Reading the interface of a minibinder, mutant by mutant

The starting design is an 84-residue minibinder that lays its third strand along a strand of its target, the archaeal AmmeMemoRadiSam system protein B (possibly a single domain of it).

Target sequence: MRVDEYAKKQDKIAIDEILKLDPKGLIDKVYHHNISMCGYGAVASMLVAAKKLGAKKAELLKYGTSYEVYPNTSCVGYGAIAVYK

Starting binder: MKKAVKALKKLFSLPGFSLPEVDENGFAFLDDSELSEEDVEKFFEKLEKEGLKKEEFEVIKSDGVIILVFKDAIVVFFHSRYSV

Predicted starting complex, target first:
């Protein structure tokens, strides 16, 4: 599997939990699938805080990989998600 | 409609420009280095051009994650690293 295909597959698992506003699910999926998301604990903490502030919706604004610019045997996946009421 | 969401979606839809993954300098927004003040300022300049002023949000940087807190939305920027 090409590294960017792998990154997209792994990151989708984590992204789906974030879009569901599920911080526990995010942490569980990171451990069970060995997802290499940096700072997933901070993301989970943000989800907890956002839900306490009334957030009910989440939206993936952007996802991409460094492979699009520099094909290589390694890559960085990156994205932005908005959460709001 | 959430102002921050609208502005960020517009920024991301500009031809050839969104997060710095397409920059000729080859700099990924969230590569392996800690973000410098210059990198952060360049990103905020792009946000201001799209109508998001610095005084309208707070910035939290933690463990390679950037969180922007607006009145009506929270936006998280994250990254991951993989190799074969």
């Amino acid at each position: 599997m090409r590294v960017d295909e792998y990154a997209k597959k792994q990151d989708k698992i984590a992204i789906d939990e974030i879009l569901k506003l599920d911080p526990k699910g995010l942490i569980d999926k990171v451990y069970h699938h060995n997802i290499s998301m940096c700072g997933y604990g901070a993301v989970a903490s943000m989800l907890v805080a956002a839900k306490k502030l009334g957030a009910k919706k989440a939206e993936l604004l952007k996802y991409g990989t460094s492979y699009e610019v520099y094909p290589n045997t390694s890559c960085v996946g990156y994205g932005a998600i908005a959460v709001y009421k | 409609m959430k102002k921050a969401v609208k502005a960020l979606k517009k920024l991301f839809s500009l031809p050839g420009f969104s997060l710095p993954e397409v920059d000729e300098n080859g700099f990924a927004f969230l590569d392996d280095s800690e973000l410098s003040e210059e990198d952060v300022e360049k990103f905020f300049e792009k946000l201001e051009k799209e109508g998001l002023k610095k005084e309208e949000f707070e910035v939290i940087k933690s463990d390679g994650v950037i969180i922007l807190v607006f009145k009506d939305a929270i936006v998280v920027f994250f990254h991951s690293r993989y190799s074969v």

Binder residues I74 through V84 form backbone hydrogen bonds along the target stretch from T73 to V83, while their side chains reach neighboring helices and loops. The binder's first helix rests on target E59, L61 and Y84. All structures here are computed, as is every judgment of whether binding rises, falls or holds. Mutations always refer to the binder, and each mutant is built on the current lead, the best design so far.

We begin with V22N+F78L+R81L+S83N. Binder F78 nestles among target I15, M37, G79, A80 and I81, R81 hydrogen-bonds to target S36 through the backbone, S83 rests on target S74, and V22 has no stable partner. The mutant is predicted to be equivalent to the starting design, which remains the lead. L78 keeps only the packing on target M37, and N83 merely grazes the target. The backbone bonds at 78 and 81 survive, which may explain the tolerance.

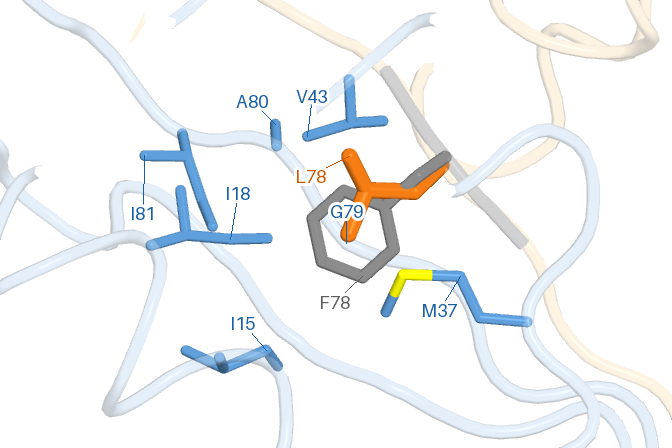
F78L near target I15, M37 and I81, with the old side chain gray, the new one orange and target residues blue. In every panel, a dashed line is a polar contact in that particular model; the text goes by what most predictions agree on, which may be fewer bonds.

The binder is next altered by F77L, at a strand position lying against target A80. Its predicted grip stays about as it was. Leucine covers the same alanine, so this small nonpolar contact seems not to need a ring.

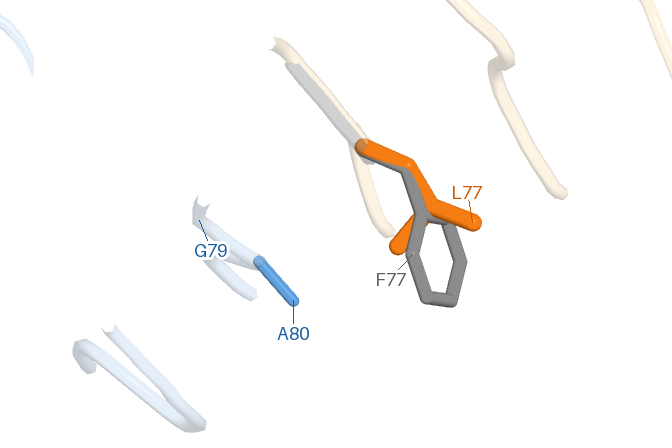
F77L beside target G79 and A80.

V84Q changes the binder's terminal residue, which touches target V3 and T73 and shares a backbone bond with the latter. Binding is expected to persist essentially unchanged. Glutamine keeps that bond and the V3 contact, and trades packing on T73 for a hydrogen bond to the backbone of target M1.

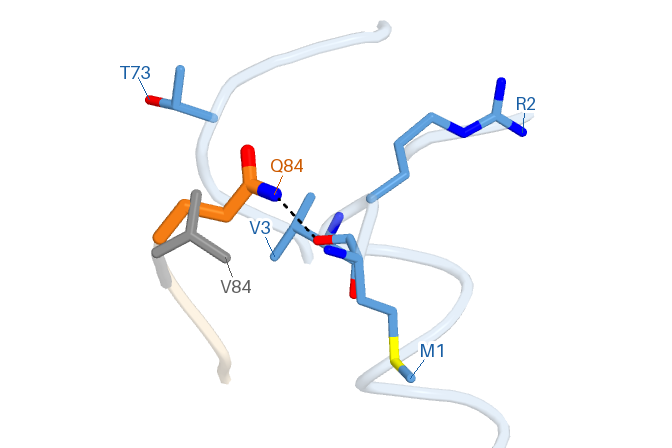
V84Q with target M1, V3 and T73.

Consider E21G+I74F+R81K+Y82F. Binder I74 sits on target M46 and A50, R81 bonds to target S36, and E21 has no regular contact. Binder Y82 lies against target Y6, A7, Q10, D11 and S36 and hydrogen-bonds to D11. Modelled engagement holds about level. F74 additionally reaches target L53, while K81 bonds less extensively to S36. F82 loses S36 and the D11 hydrogen bond but keeps its helix packing. Either the tyrosine hydroxyl is dispensable or a gain elsewhere offsets its loss.

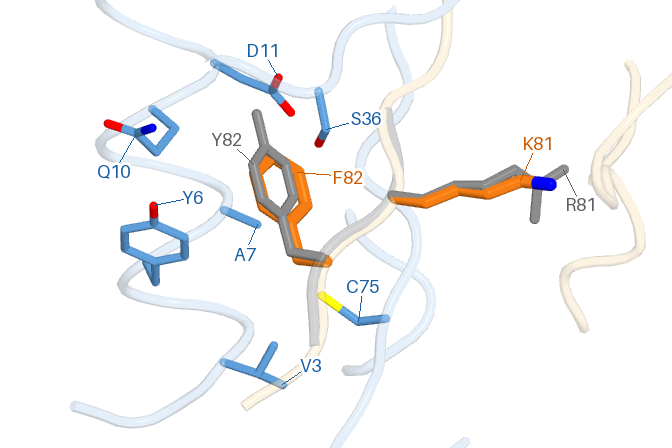
Y82F and R81K with target Y6, A7, Q10, D11 and S36.

In K2P+L8F+D23F+V59A, binder K2 starts on target Y84 and L8 on target L61, while D23 and V59 have no lasting partners. The mutant is predicted to be better and becomes the current lead. P2 and F8 keep their predecessors' partners. F23 now packs against target Y78, and nearby, binder P20 meets target G64 and T65 while binder E24 hydrogen-bonds to Y78. Covering an aromatic surface with phenylalanine plausibly helps, though no mutation is isolated.

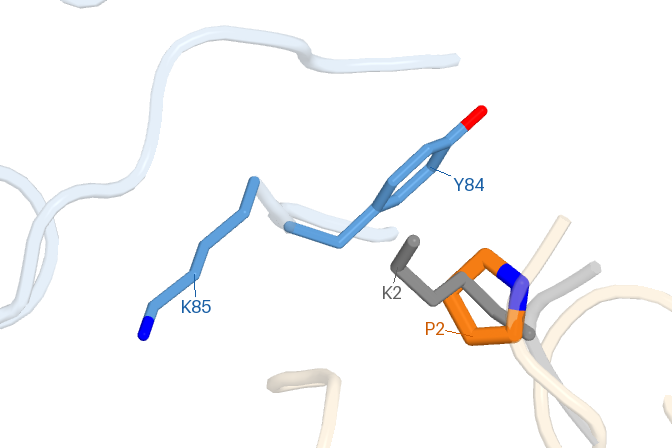
K2P beside target Y84 and K85.

P2K+F23D+E56D+V84K replaces the binder residues resting on target Y84 (P2), Y78 (F23) and V3 (V84), along with the noncontacting E56. The predicted grip loosens. K2 still reaches Y84, but D23 leaves Y78, K84 keeps only its backbone bond, and binder P20 slips off target G64. Exchanging nonpolar packing for charges is a likely cost.

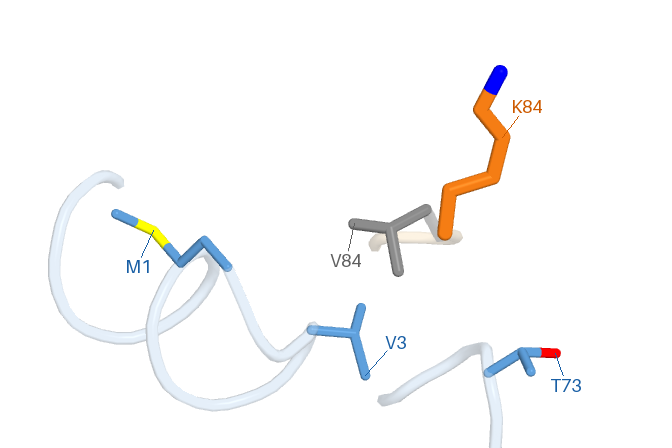
V84K with target M1, V3 and T73.

P2K+F23E+E58T+H79F again changes the partners of target Y84 and Y78. It also alters binder H79, which lies on target C38, V76 and Y78, and E58, which has no stable contact. Binding is expected to weaken. F79 reproduces the histidine's contacts, whereas E23, like aspartate, fails to engage Y78. Suspicion falls on the shared changes at 2 and 23.

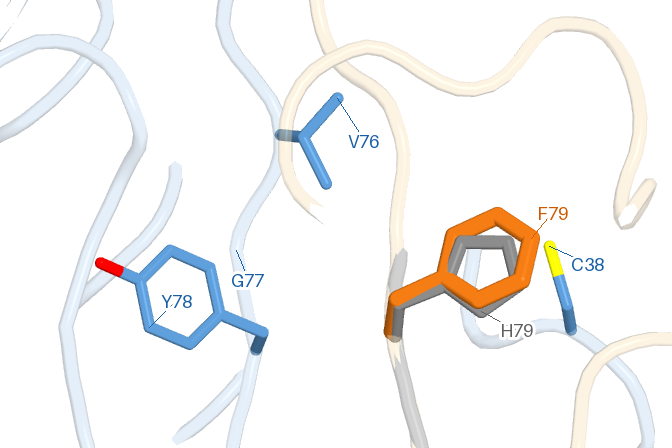
H79F with target C38, V76 and Y78.

Now take L30P+L35S+S62I+A73S. Neither leucine contacts the target steadily; binder S62 only brushes target A42, and A73 brushes target V83 and Y84. Modelled engagement intensifies, and this mutant takes over as the current lead. I62 settles onto A42, a natural partner for a nonpolar side chain, while P30 and S35 stay uninvolved and S73 stays marginal. Binder S18 and E24 also gain hydrogen bonds to target E68 and Y70, respectively. The credit cannot be apportioned.

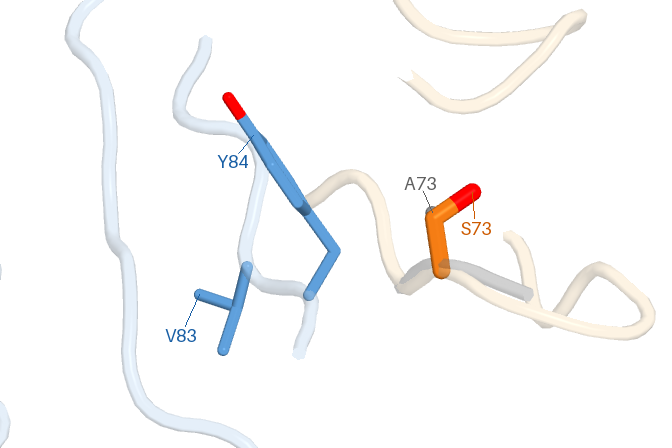
A73S near target V83 and Y84.

V84Q returns on this lead, where the valine again touches target V3 and T73. The prediction is equivalent binding, and the lead stands. Glutamine retains V3 and the backbone bond to T73. Binder E24 loses target Y70, suggesting that this contact contributes little.

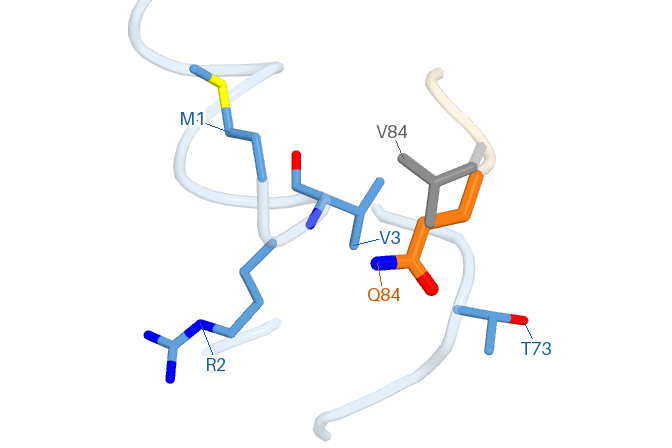
V84Q on the updated lead, with target M1, V3 and T73.

F57V shrinks a binder loop residue with no consistent target contact. The computed grip is much the same. Valine has no partner either, so the interface appears indifferent to the swap.

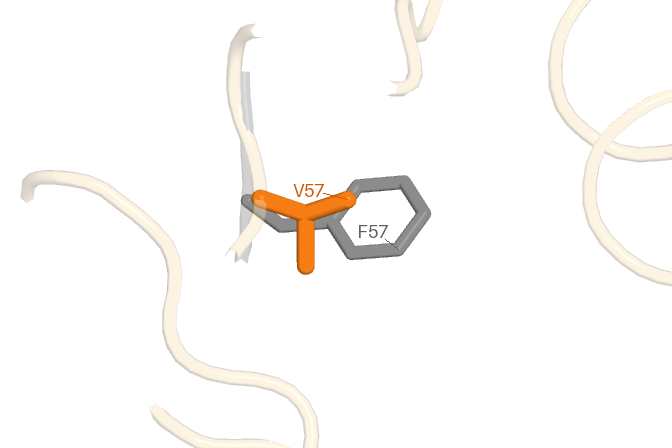
F57V, with no target residue close enough to be drawn.

F8L+L19A+D72I+Y82F involves binder F8 on target L61, L19 on target K62, Y78 and G79, D72 at the fringe of target Y84, and Y82 in its site around target D11. Binding is expected to weaken sharply. L8 keeps L61, I72 stays peripheral, and F82 again loses S36 and the D11 hydrogen bond. A19 touches target K62 and G64 but no longer Y78 or G79. Since Y82F was tolerated in other company, the truncated leucine is a plausible culprit.

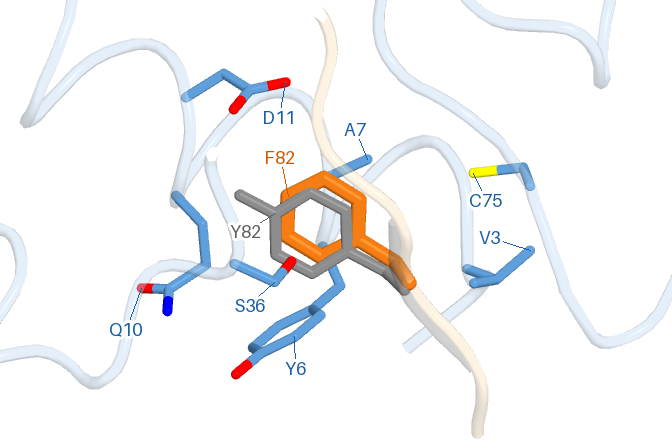
Y82F with target Y6, A7, Q10, D11 and S36.

In N25V+S73N+I74L+Y82L, binder N25 and S73 barely reach the target, I74 covers target M46 and A50, and Y82 spans the helix bearing target D11. Modelled engagement wanes. V25 has no steady partner and N73 gains packing on target Y84, but L74 loses A50. L82 keeps its backbone bond yet packs only on target Y6 and A7. Leucine probably fills these sites less well.

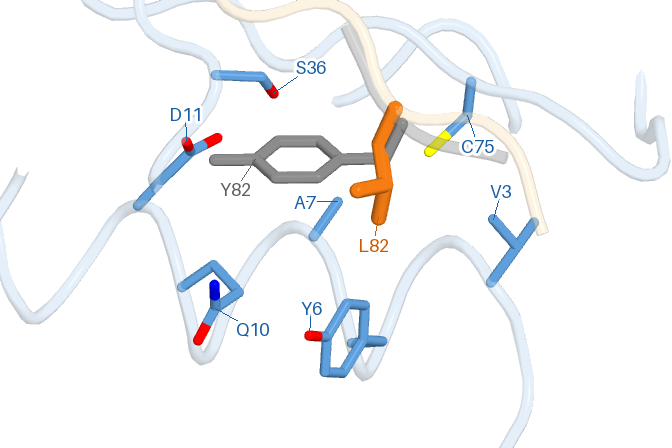
Y82L with target Y6, A7, Q10 and D11.

P2K+F23D+D32S+S73A pairs changes facing target Y84 and Y78 with changes at the noncontacting D32 and the marginal S73. The mutant is predicted to be worse than the current lead. K2 still touches Y84, S32 and A73 remain uninvolved or nearly so, and D23 abandons Y78. Lysine at 2 with an acid at 23 has now fared poorly in varied company. The contacts implicate 23, but the two are never separated.

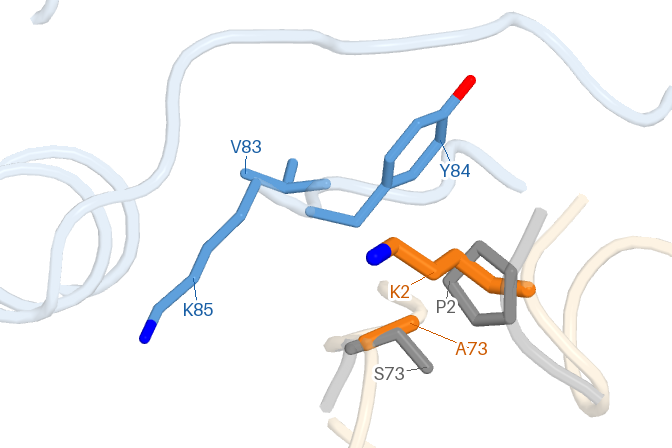
P2K and S73A with target V83, Y84 and K85.

The binder is then altered by P2I+K9L+F77Y+S83A. Its P2 rests on target Y84, K9 forms a salt bridge with target E59, F77 covers target A80, and S83 lies on target S74. The predicted grip loosens greatly. A83 keeps S74, and Y77 shifts to target Y78. I2 loses Y84, uncharged L9 touches target L61 with no salt bridge, and binder V5 and F12 shed packing. The first helix seems to be seated less well.

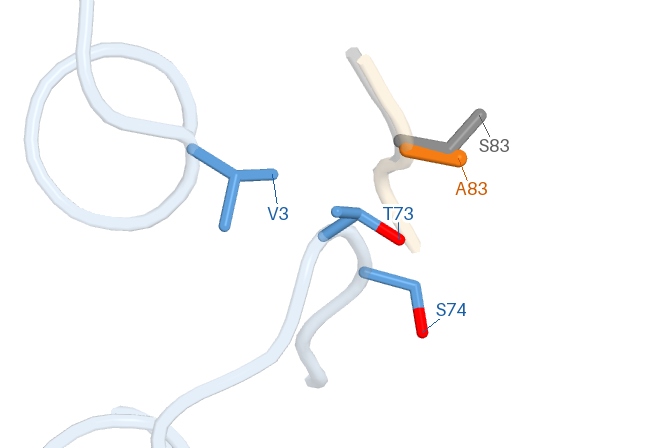
S83A with target V3, T73 and S74.

K9R+P20R+H79T+Y82F changes the partner of target E59, the proline lying on target G64, T65, E68 and Y78, the histidine on target C38, V76 and Y78, and the tyrosine bonded to target D11. Binding is expected to weaken. R9 preserves the salt bridge, but R20 retains only Y78, T79 stops packing on C38, and F82 lacks the D11 hydrogen bond. These losses may add up.

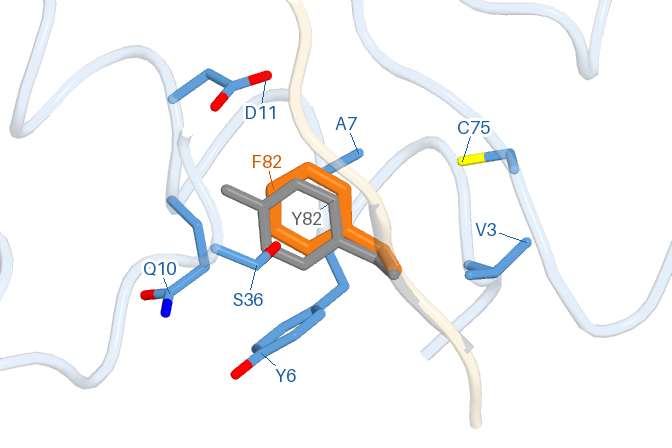
Y82F with target Y6, A7, Q10, D11 and C75.

F44Y adds a hydroxyl in the binder's third helix, at a position without steady target contact. Modelled engagement intensifies, making this the current lead. Y44 has no target partner either. Binder L19 gains target Y63, while binder F12, F17 and S18 each give up an interaction. The mutation stands alone and earns the credit, but the contacts do not explain why.

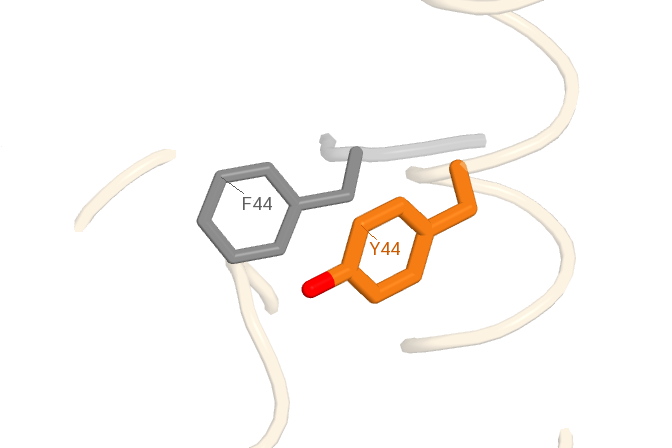
F44Y, with no target residue near enough to be shown.

P2E+K9F+Y82H+S83T alters the binder residues facing target Y84, E59, D11 and S74, respectively. The mutant is predicted to be far worse than the current lead. E2 still touches Y84, and F9 packs on target E59 and L61 but cannot form a salt bridge. H82 keeps the D11 hydrogen bond yet packs only on target A7, and T83 makes just glancing contact. Losing both the charge pair and the broad ring contact probably matters.

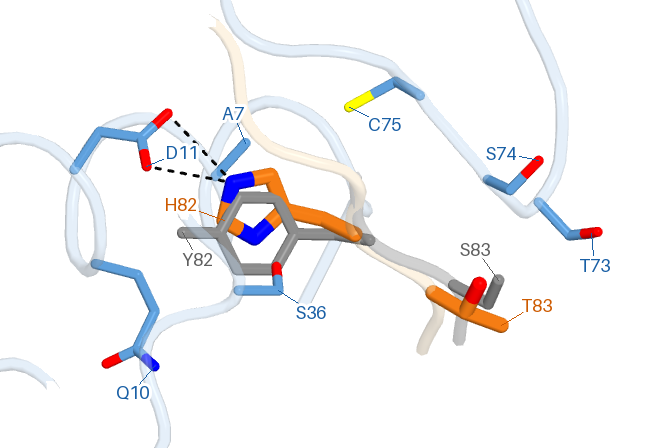
Y82H and S83T with target A7, Q10, D11 and S74.

The best design overall is the F44Y lead, which also carries K2P+L8F+D23F+V59A and L30P+L35S+S62I+A73S. It is predicted to bind far better than the start, with a confidently modelled interface.

Final binder: MPKAVKAFKKLFSLPGFSLPEVFENGFAFPDDSESSEEDVEKFYEKLEKEGLKKEEFEAIKIDGVIILVFKDSIVVFFHSRYSV

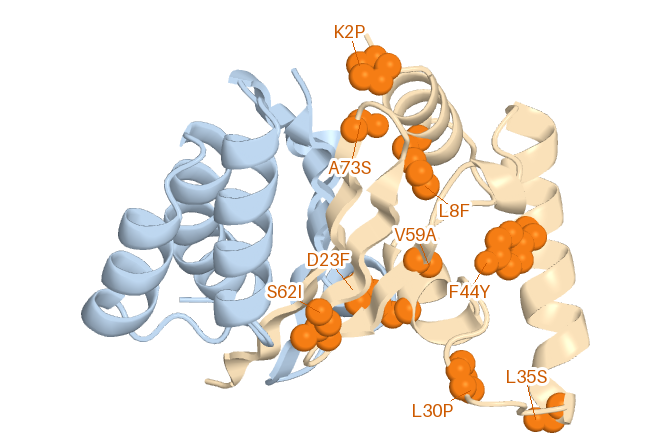
The final complex, with the target pale blue, the binder pale orange and side chains that differ from the start as orange spheres.

For this target, the predictions favor a binder strand paired through its backbone from position 74 to 84, with nonpolar side chains at 65, 67, 74 and 76 covering the target helix from A42 to A50. Isoleucine at 62 extends that cover. Binder 82 appears to prefer a large ring against target Y6, A7, Q10 and D11; tyrosine is the safest choice, with phenylalanine tolerated in only one combination. Binder 77 accepts leucine, and 84 accepts glutamine.

Beyond the strand, the predictions favor L19, P20 and F23 around target Y78, proline at 2 against target Y84, a positive charge at 9 for target E59, and tyrosine at 44. They caution against an acid at 23, an uncharged residue at 9, a shortened side chain at 19, and leucine or histidine at 82, although each of these warnings comes from mutations made in groups.